A nanobody against the Halocatena DUF7344 domain-containing protein

Target sequence: MTGELTIHTESLRSLPDDTAVFESIINFRRRTMIRYMGQLPPDAAVETSELARVCAAVEQDLPLHKVNHQTYRHAYQAVRQRDIPHLADENVLKRHDRDTITRGKAFPVFIELLGAMDGQLD

Starting nanobody: QVQLVETGGGLVQPGGSLKLSCAASGSIDDFIFLGWYRQAPGKQRELVATMGAGGSANSEDSVKGRFTISRDNAKNTVYLQMNSLKPEDTAVYYCNADRLSSSYRTYWGQGTQVTVSS

This is the structural model for those sequences.
């Protein structure tokens, strides 16, 4: 690969709708959630609150313990009400009872896409 | 720039225990992810145990109940307590950390050999 983004059309045909894919990988919180889940064992279950705290910390460039309650609450609302539903609709994440989140069937494809984007967007 | 150095590996009999240490040259409070990986000869590097945001620990099924990840922020050190060791745990063990940043930089140690043999 040179320095230009190159995407195999055949790989993209196995992905969900192109607009939904872009919305998942362009959004900073959604990228953060995917990358975080990718660092955990494949069968790990994570609470929505943990994802929200991670997103709040990364968005503000703060250590986790320095995230104040208001910032956390705002991130939690966005993650729970918009980001998780979007990623679940794309089968990137899977929602369970009591705000528990695991990887979905499409997760491997999305983590590969983020890896390719990181090499191009830097 | 953060350096990670693993220590505590060695030769141990089956059923034995080891505690690995991973010393960081800087604060580990800034890392969102801390983990241990291992690589046996001829195999791909595989995740062993992780510590995520909020201090939650997760282990792979093959080591669940036997290996425990922990941290000491005052010493900037991550630990892997390995109990009930089996020959299949023989591998080079690597410490891994991912810094909280937009570039998602990942840091690796040099590794420490663990050999479980009679």
């Amino acid at each position: 690969m040179t320095g230009e983004l190159t995407i195999h059309t055949e790989s993209l045909r196995s992905l969900p709708d192109d607009t939904a894919v872009f919305e998942s990988i362009i959004n900073f919180r959604r990228r953060t959630m995917i990358r975080y889940m990718g660092q955990l064992p494949p069968d790990a279950a994570v609470e929505t609150s943990e994802l929200a705290r991670v997103c709040a910390a990364v968005e503000q460039d703060l250590p986790l313990h320095k995230v104040n309650h208001q910032t956390y609450r705002h991130a939690y609302q966005a993650v729970r009400q918009r980001d998780i539903p979007h990623l679940a609709d794309e089968n990137v994440l899977k929602r369970h009872d009591r705000d528990t989140i695991t990887r979905g069937k499409a997760f491997p494809v999305f983590i590969e896409l983020l890896g390719a984007m990181d090499g191009q967007l830097d | 720039q953060v350096q990670l150095v693993e220590t505590g590996g060695g030769l141990v009999q089956p059923g034995g225990s080891l505690k690995l240490s991973c010393a960081a040259s800087g604060s580990i409070d800034d890392f969102i992810f801390l983990g241990w990986y291992r690589q046996a000869p001829g195999k791909q590097r595989e995740l062993v145990a992780t510590m995520g945001a909020g201090g939650s620990a997760n282990s792979e099924d093959s080591v669940k109940g036997r290996f425990t990840i922990s941290r000491d922020n005052a010493k900037n050190t991550v630990y892997l307590q390995m109990n009930s060791l089996k020959p299949e745990d023989t591998a080079v063990y690597y410490c891994n950390a991912d810094r909280l940043s937009s570039s998602y930089r990942t840091y690796w140690g040099q590794g420490t050999q663990v050999t479980v043999s009679s």

The site is a helical surface of the target, including Tyr36, Gln39, Val54 and Leu64, together with the loops around Pro41 and Asp61. The nanobody starts with Ile32 and Phe33 of CDR1 and Ala53 of CDR2 against the helices, while its CDR3 reaches the target's Gln39 and Leu62. Numbering runs sequentially along each chain, without an antibody scheme. All structures and binding changes here are computed predictions, not observations. Every swap is in the nanobody, and each round builds on the best design so far and is compared with it.

Round 1 swaps Ser59 to Tyr and Thr106 to Asn, and predicted affinity stays about level. Position 59 in CDR2 only grazes the target's Pro41 with either side chain, and position 106 in CDR3 makes no lasting contact. The binder's Ile32 picks up the target's Leu64, to no evident benefit. Neither swap is kept.

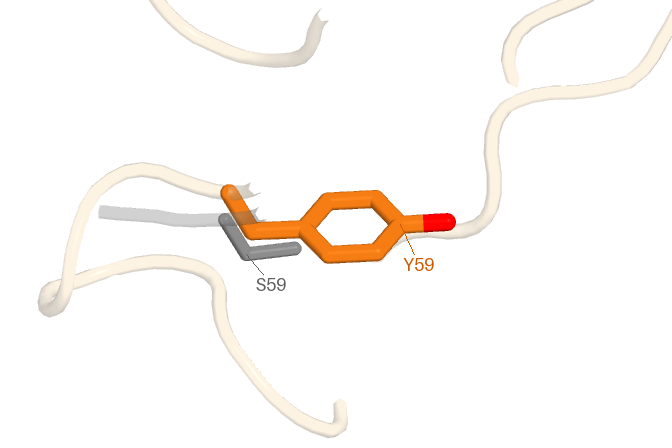
Ser59 to Tyr, with no target residue near enough to draw; close-ups show old side chains in gray, new ones in orange and target residues in blue. Only one of the repeated predictions is pictured each time, with dashes for its possible hydrogen bonds; the description keeps to bonds found in a majority of the models.

Round 2 swaps Phe33 to Gln and Ala53 to Phe, and the modelled variant seems a weaker binder. Phe33 lies against the target's Gln39 and Leu40, while Ala53 rests on its Tyr36 and Leu64 and makes a backbone hydrogen bond to Tyr36. The variant has no reliable placement. Making a hydrophobic contact polar or crowding a close fit could each explain that.

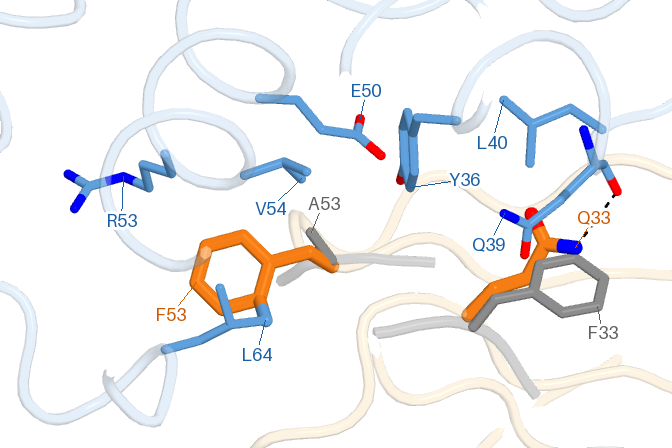
Ala53 to Phe and Phe33 to Gln, with the target's Tyr36, Gln39, Leu40 and Leu64.

With Thr50 to Asn and Asn58 to Glu in round 3, binding is predicted to weaken. In CDR2, Thr50 skims the target's Gln39, Leu40 and Pro41, and Asn58 leans on Pro41. No dependable complex emerges. A proline ring offers a new negative charge no partner, though either swap could be responsible.

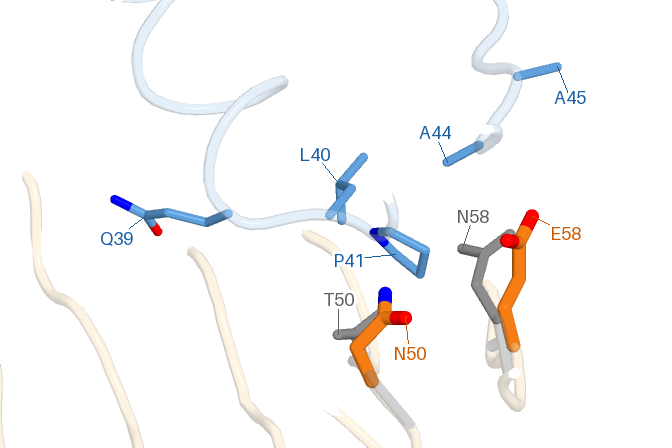
Asn58 to Glu and Thr50 to Asn, near the target's Gln39, Leu40, Pro41 and Ala44.

Round 4 pairs Ile32 to Phe with Thr106 to Ser, which is expected to impair binding. Ile32 sits on the target's Tyr36 and Val54, whereas Thr106 has no stable contact. The variant's position is uncertain, but the likelier cause is a rigid ring replacing a compact, branched side chain within the interface.

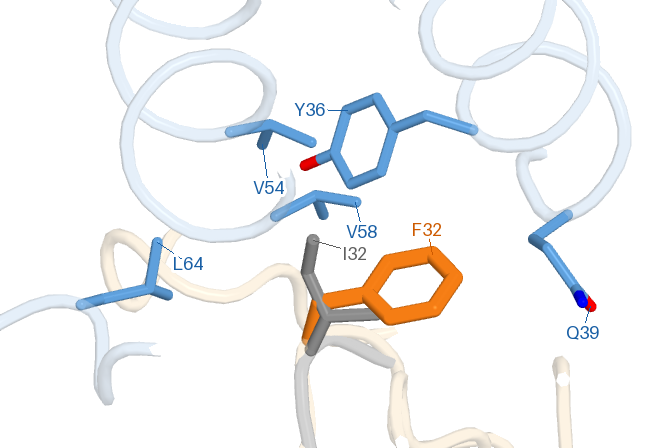
Ile32 to Phe laid onto the earlier design's pose, among the target's Tyr36, Val54, Val58 and Leu64.

With Ala53 to Met and Tyr104 to Arg in round 5, the nanobody is predicted to bind less tightly. Methionine needs more room than alanine beside the target's Tyr36 and Leu64. In CDR3, Tyr104 hydrogen-bonds to the target's Thr32 and lies along its Arg35, where another arginine could be repelled. Without a trustworthy structure, these explanations cannot be separated.

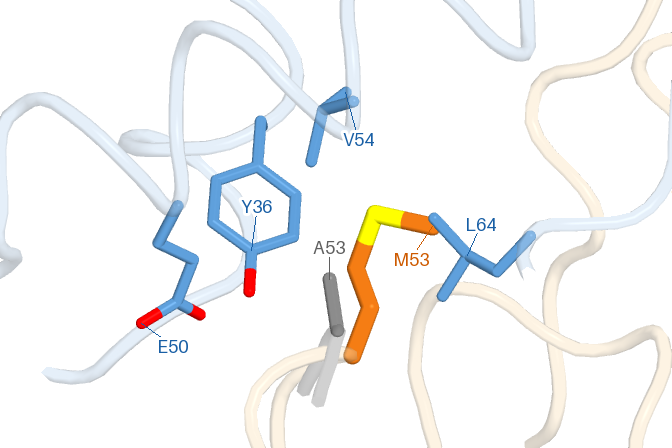
Ala53 to Met, with the target's Tyr36, Glu50, Val54 and Leu64.

Round 6 brings Phe33 to Pro and Asn58 to Asp, and the predicted complex is likely looser. Proline removes the ring that covers the target's Gln39 and Leu40 and constrains the CDR1 backbone. Aspartate, like the earlier glutamate, would put a charge by the target's Pro41. Both are plausible costs, and the variant cannot be placed with confidence.

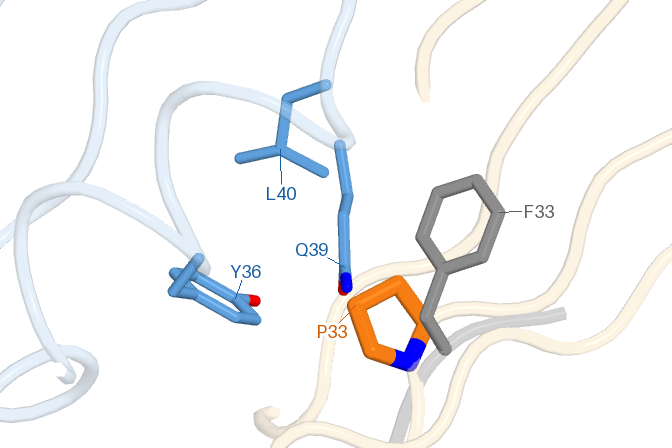
Phe33 to Pro, with the target's Tyr36, Gln39 and Leu40.

Round 7 swaps Ile32 to Phe and Ala53 to Val, for a predicted loss of affinity. Both original residues touch the target's Tyr36, so the swaps add bulk around the same ring. No convincing pose results, which suggests that extra hydrophobic surface is of little use without room for it.

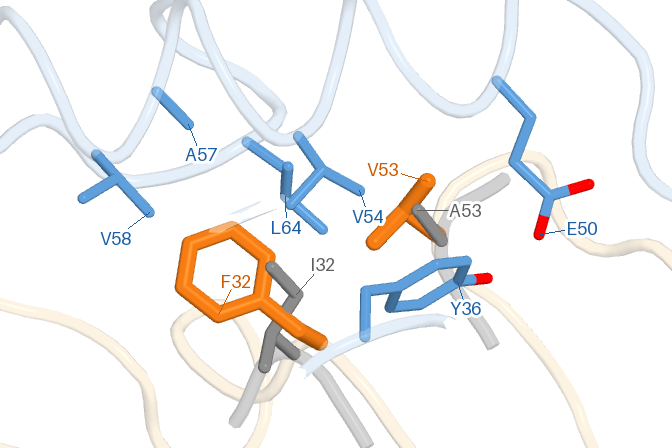
Ala53 to Val and Ile32 to Phe, around the target's Tyr36, Val54 and Leu64.

In round 8, the variant with Ile32 to Phe and Phe33 to Ala is modelled as a weaker binder. It enlarges the side chain facing the target's Tyr36 and Val54 and shrinks the one facing Gln39 and Leu40. Its placement is unresolved. These neighbours serve different patches, so space freed at one need not help the other.

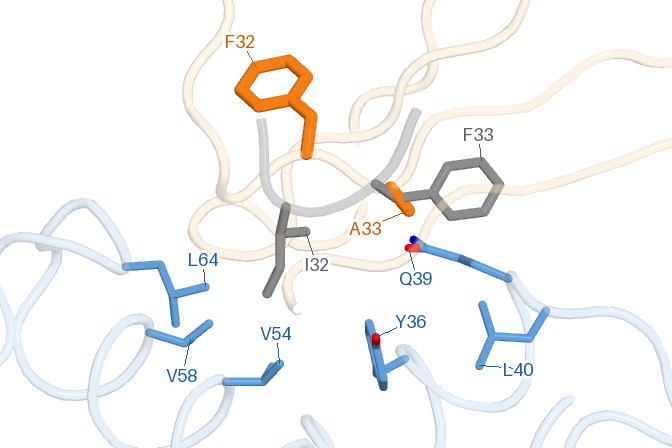
Ile32 to Phe and Phe33 to Ala, with the target's Tyr36, Gln39, Leu40 and Val54.

Round 9 combines Phe33 to Ala with Asp98 to Asn, and computed binding weakens. Both positions meet the target's Gln39, Phe33 through packing and Asp98 of CDR3 through a hydrogen bond. Asparagine can still form such a bond, while alanine cannot cover the same surface. Lost packing is therefore the more natural suspect, though there is no reliable structure to check.

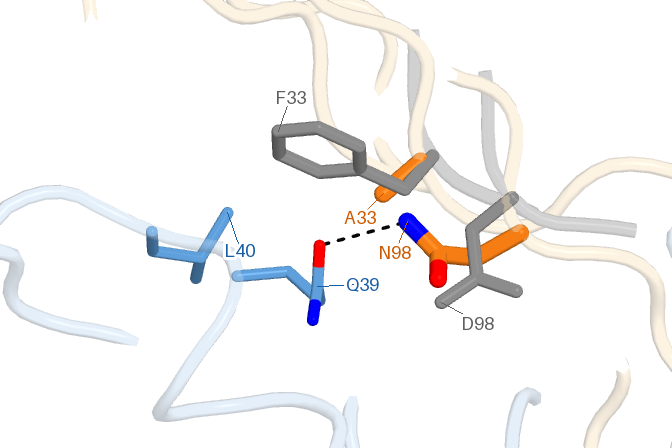
Phe33 to Ala and Asp98 to Asn, beside the target's Gln39 and Leu40.

Round 10 tries Asp30 to Pro with Ala53 to Phe, a pair predicted to impair binding. Asp30 of CDR1 only brushes the target's Pro63, but proline could reshape the loop. Phenylalanine again asks for space beside the target's Tyr36 and Leu64, and again the nanobody finds no well-defined position.

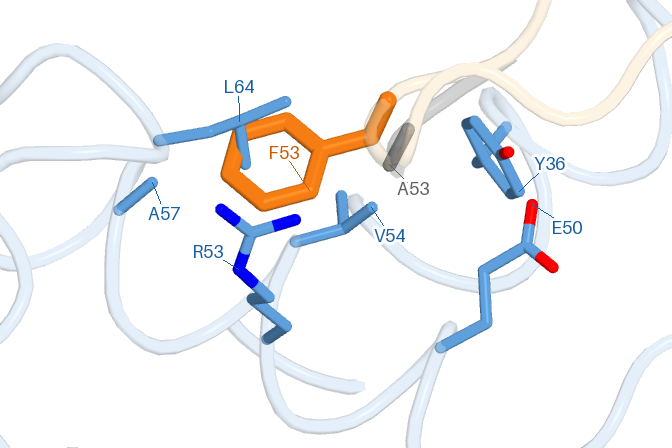
Ala53 to Phe laid onto the earlier design's pose, with the target's Tyr36, Arg53, Val54 and Leu64.

With Ile32 to Thr and Asn58 to Pro in round 11, the nanobody is expected to hold the target less tightly. Threonine keeps the branching but offers a smaller, more polar surface to the target's Tyr36 and Val54. Proline restricts the backbone where Asn58 meets the target's Pro41. The pose is too uncertain to show which matters.

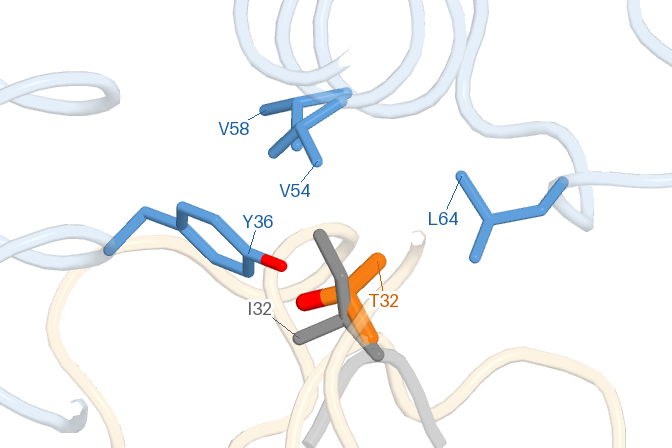
Ile32 to Thr, among the target's Tyr36, Val54, Val58 and Leu64.

Round 12 swaps Phe33 to Tyr and Thr50 to Ser, and the modelled complex is likely looser. These modest changes add a hydroxyl and remove a methyl near the target's Gln39 and Leu40, yet no credible pose remains. The hydroxyl may be hard to accommodate against leucine, but the contacts do not settle it.

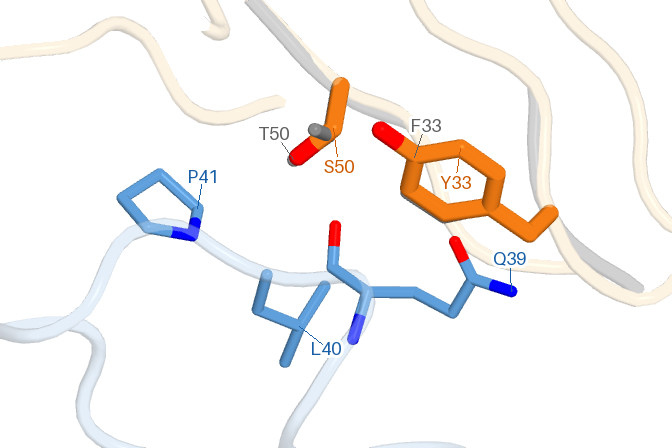
Phe33 to Tyr and Thr50 to Ser laid onto the earlier design's pose, with the target's Gln39, Leu40 and Pro41.

Round 13 swaps Ala57 to Glu and Arg99 to Gly, for a large gain in predicted affinity. Neither original residue holds a steady contact; afterwards Glu57 in CDR2 still has none, and Gly99 in CDR3 just grazes the target's Val58. The new contacts are elsewhere. The binder's Ser101 and Ser103 hydrogen-bond to the target's Asp61, and its Asn58 reaches the target's Ala44. Glycine may let CDR3 settle into a better shape, although its effect cannot be separated from the glutamate's. Both swaps are carried forward.

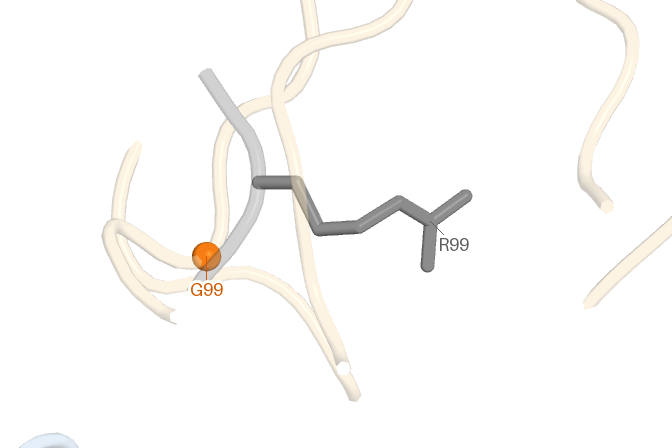
Arg99 to Gly, with no target residue near enough to draw.

In round 14, the variant with Asp30 to Ser and Gly99 to Trp is modelled as a much weaker binder. Ser30 keeps the contact Asp30 now makes with the target's Pro63, and Trp99 gains one with its Leu62. However, the binder's Ser101 and Ser103 lose their hydrogen bonds to the target's Asp61. Those bonds are missing with arginine or tryptophan at 99 and present with glycine, which suggests that the loop needs a small or flexible residue there.

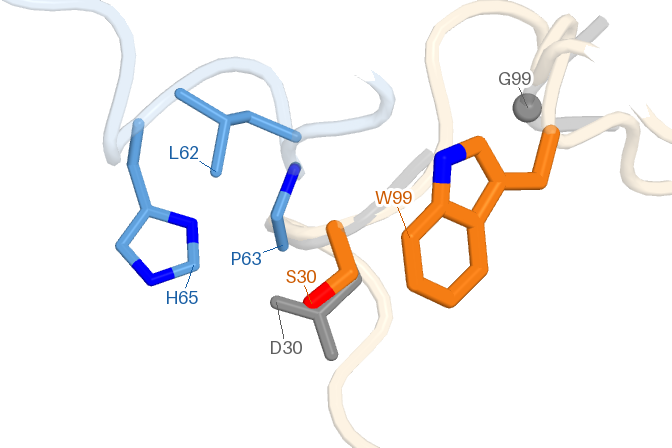
Asp30 to Ser and Gly99 to Trp, with the target's Leu62, Pro63 and His65.

With Phe31 to Leu and Ser103 to Asp in round 15, predicted binding weakens sharply. Phe31 has no lasting target contact, though it may support CDR1. Ser103 bonds to the target's Asp61 through both backbone and side chain, and aspartate would replace its hydroxyl donor with a like charge. Repulsion is a reasonable inference, but the variant gives no dependable pose to confirm it.

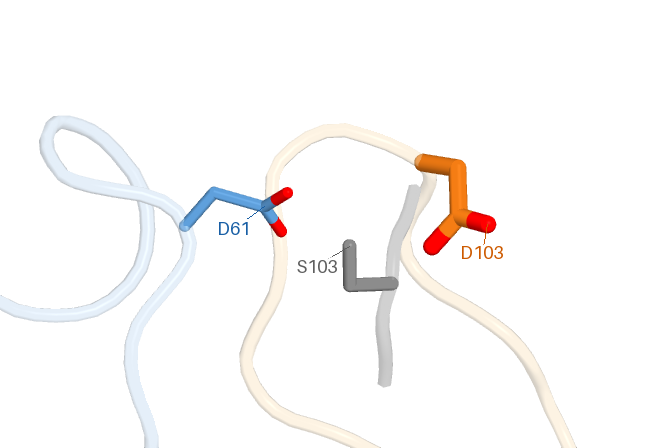
Ser103 to Asp laid onto the earlier design's pose, beside the target's Asp61.

Round 16 pairs Gly55 to Thr with Asp98 to Asn, which is predicted to improve binding. Position 55 in CDR2 has no steady contact before or after. Asn98 keeps the hydrogen bond to the target's Gln39 and now also packs against it, perhaps because a neutral amide is easier to bury. The binder's Phe33 gains the target's Tyr36, and the backbones of its Ala53 and Gly54 bond to the target's Arg53 and Glu50 respectively, while Asn58 lets go of the target's Ala44. Threonine may steady the CDR2 turn, so the credit belongs to the pair, and both are kept. Asn98 also featured in round 9, so its company evidently matters.

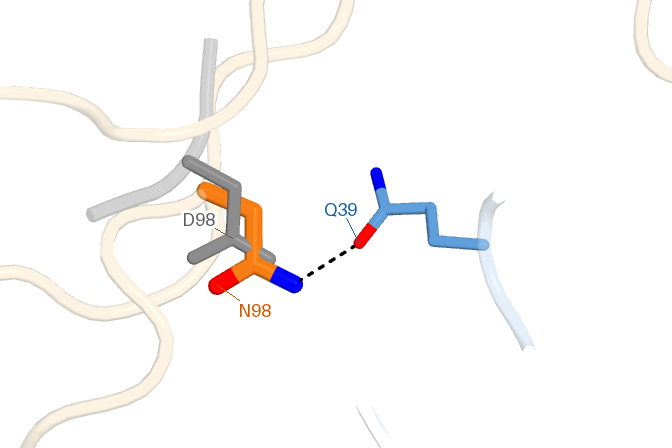
Asp98 to Asn, beside the target's Gln39.

With Ile32 to Phe and Gly54 to Lys in round 17, the nanobody is predicted to bind far less tightly. Ile32 now fits against the target's Tyr36, Val54 and Leu64, and Gly54 makes the backbone bond to its Glu50. Lysine might seem a good partner for that acid, but it could disturb a turn that relies on glycine. With no secure pose and Phe32 also present, the cause stays open.

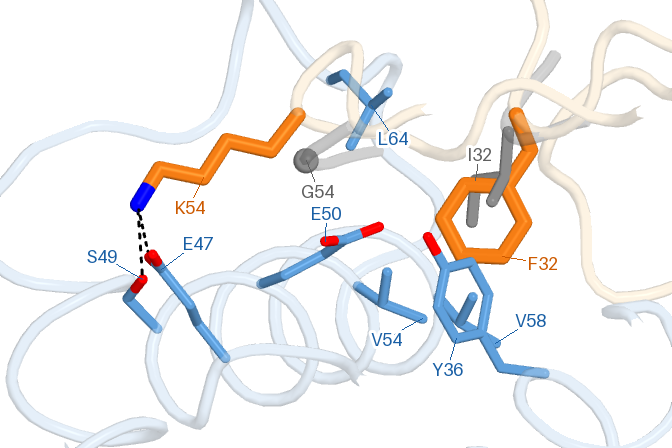
Ile32 to Phe and Gly54 to Lys, with the target's Tyr36, Glu50, Val54 and Leu64.

Round 18 swaps Ile32 to Phe and Phe33 to Val, and the computed complex is likely much looser. Phe32 keeps isoleucine's partners and adds the target's Ala57 and Val58, while Val33 still touches its Tyr36, Gln39 and Leu40. The binder's Thr50, Asn58 and Leu100 gain packing too. Yet hydrogen bonds disappear between the binder's Ala53 and the target's Arg53, and between the binder's Asn96 and the target's Gln39. The larger ring may shift the fit; more contact does not ensure a better prediction.

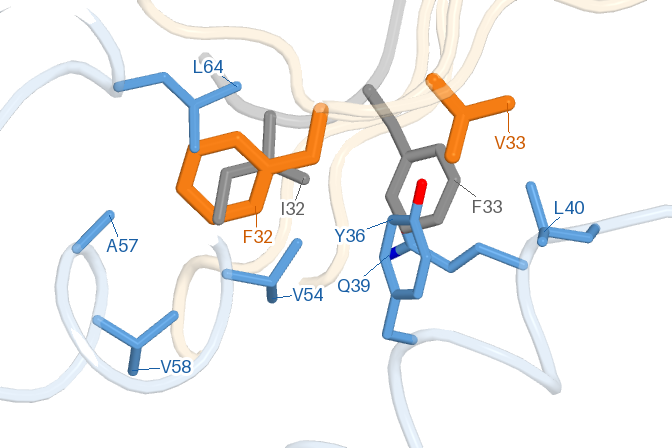
Ile32 to Phe and Phe33 to Val, with the target's Tyr36, Gln39, Leu40, Val54, Ala57 and Val58.

Round 19 swaps Asp29 to Ser and Phe33 to Val, leaving predicted affinity about the same. In CDR1, Ser29 gives up Asp29's hydrogen bond to the target's His65 and only skims that residue and Pro63. Val33 keeps the target's Tyr36 and Gln39 but loses Leu40. The binder's Asn96 bond and Asn98 packing with Gln39 also go, and the contacts do not explain why this costs so little. Valine thus seems tolerable at 33, pointing to Phe32 as the main problem in round 18. Neither swap is kept.

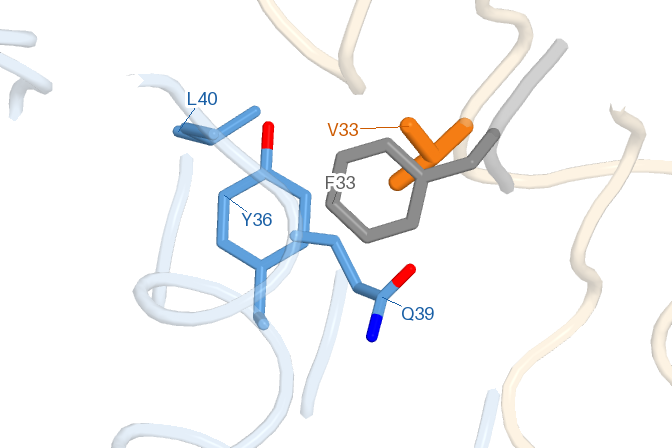
Phe33 to Val, with the target's Tyr36, Gln39 and Leu40.

The best design overall comes from round 16 and carries Gly55 to Thr, Ala57 to Glu, Asp98 to Asn and Arg99 to Gly. It is predicted to bind far better than the start, with moderate confidence in the modelled interface.

Final nanobody: QVQLVETGGGLVQPGGSLKLSCAASGSIDDFIFLGWYRQAPGKQRELVATMGAGTSENSEDSVKGRFTISRDNAKNTVYLQMNSLKPEDTAVYYCNANGLSSSYRTYWGQGTQVTVSS

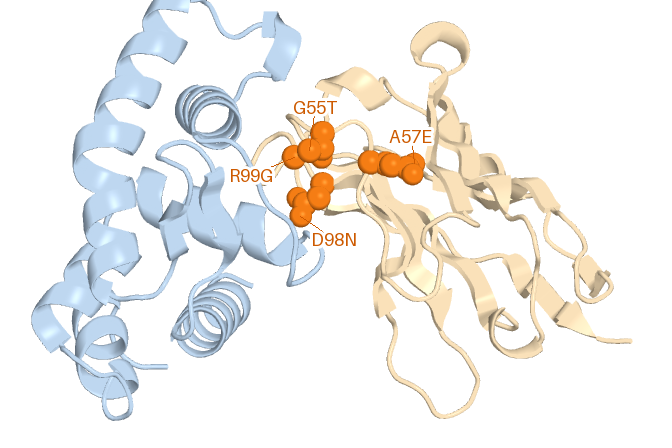
The whole final complex, with the target in pale blue, the nanobody in pale orange and the side chains that differ from the start as orange spheres.

The predictions favor a closely fitted hydrophobic centre over the target's Tyr36, Leu40, Val54 and Leu64. On the binder, that means isoleucine at 32, a small residue at 53 and a hydrophobic one at 33, phenylalanine or possibly valine. Around this centre they favor hydrogen bonds: from the binder's Asn96 and Asn98 to the target's Gln39, from the backbone at 53 and 54 to its Arg53 and Glu50, and from Ser101 and Ser103 to its Asp61. Gly99 with Glu57, and Asn98 with Thr55, are best retained as pairs.

The predictions argue against phenylalanine at binder position 32, larger side chains at 53, 54 or 99, acids at 58 or 103, and prolines at the CDR1 and CDR2 positions tried. Every swap was tested with a partner, so these are patterns rather than isolated effects.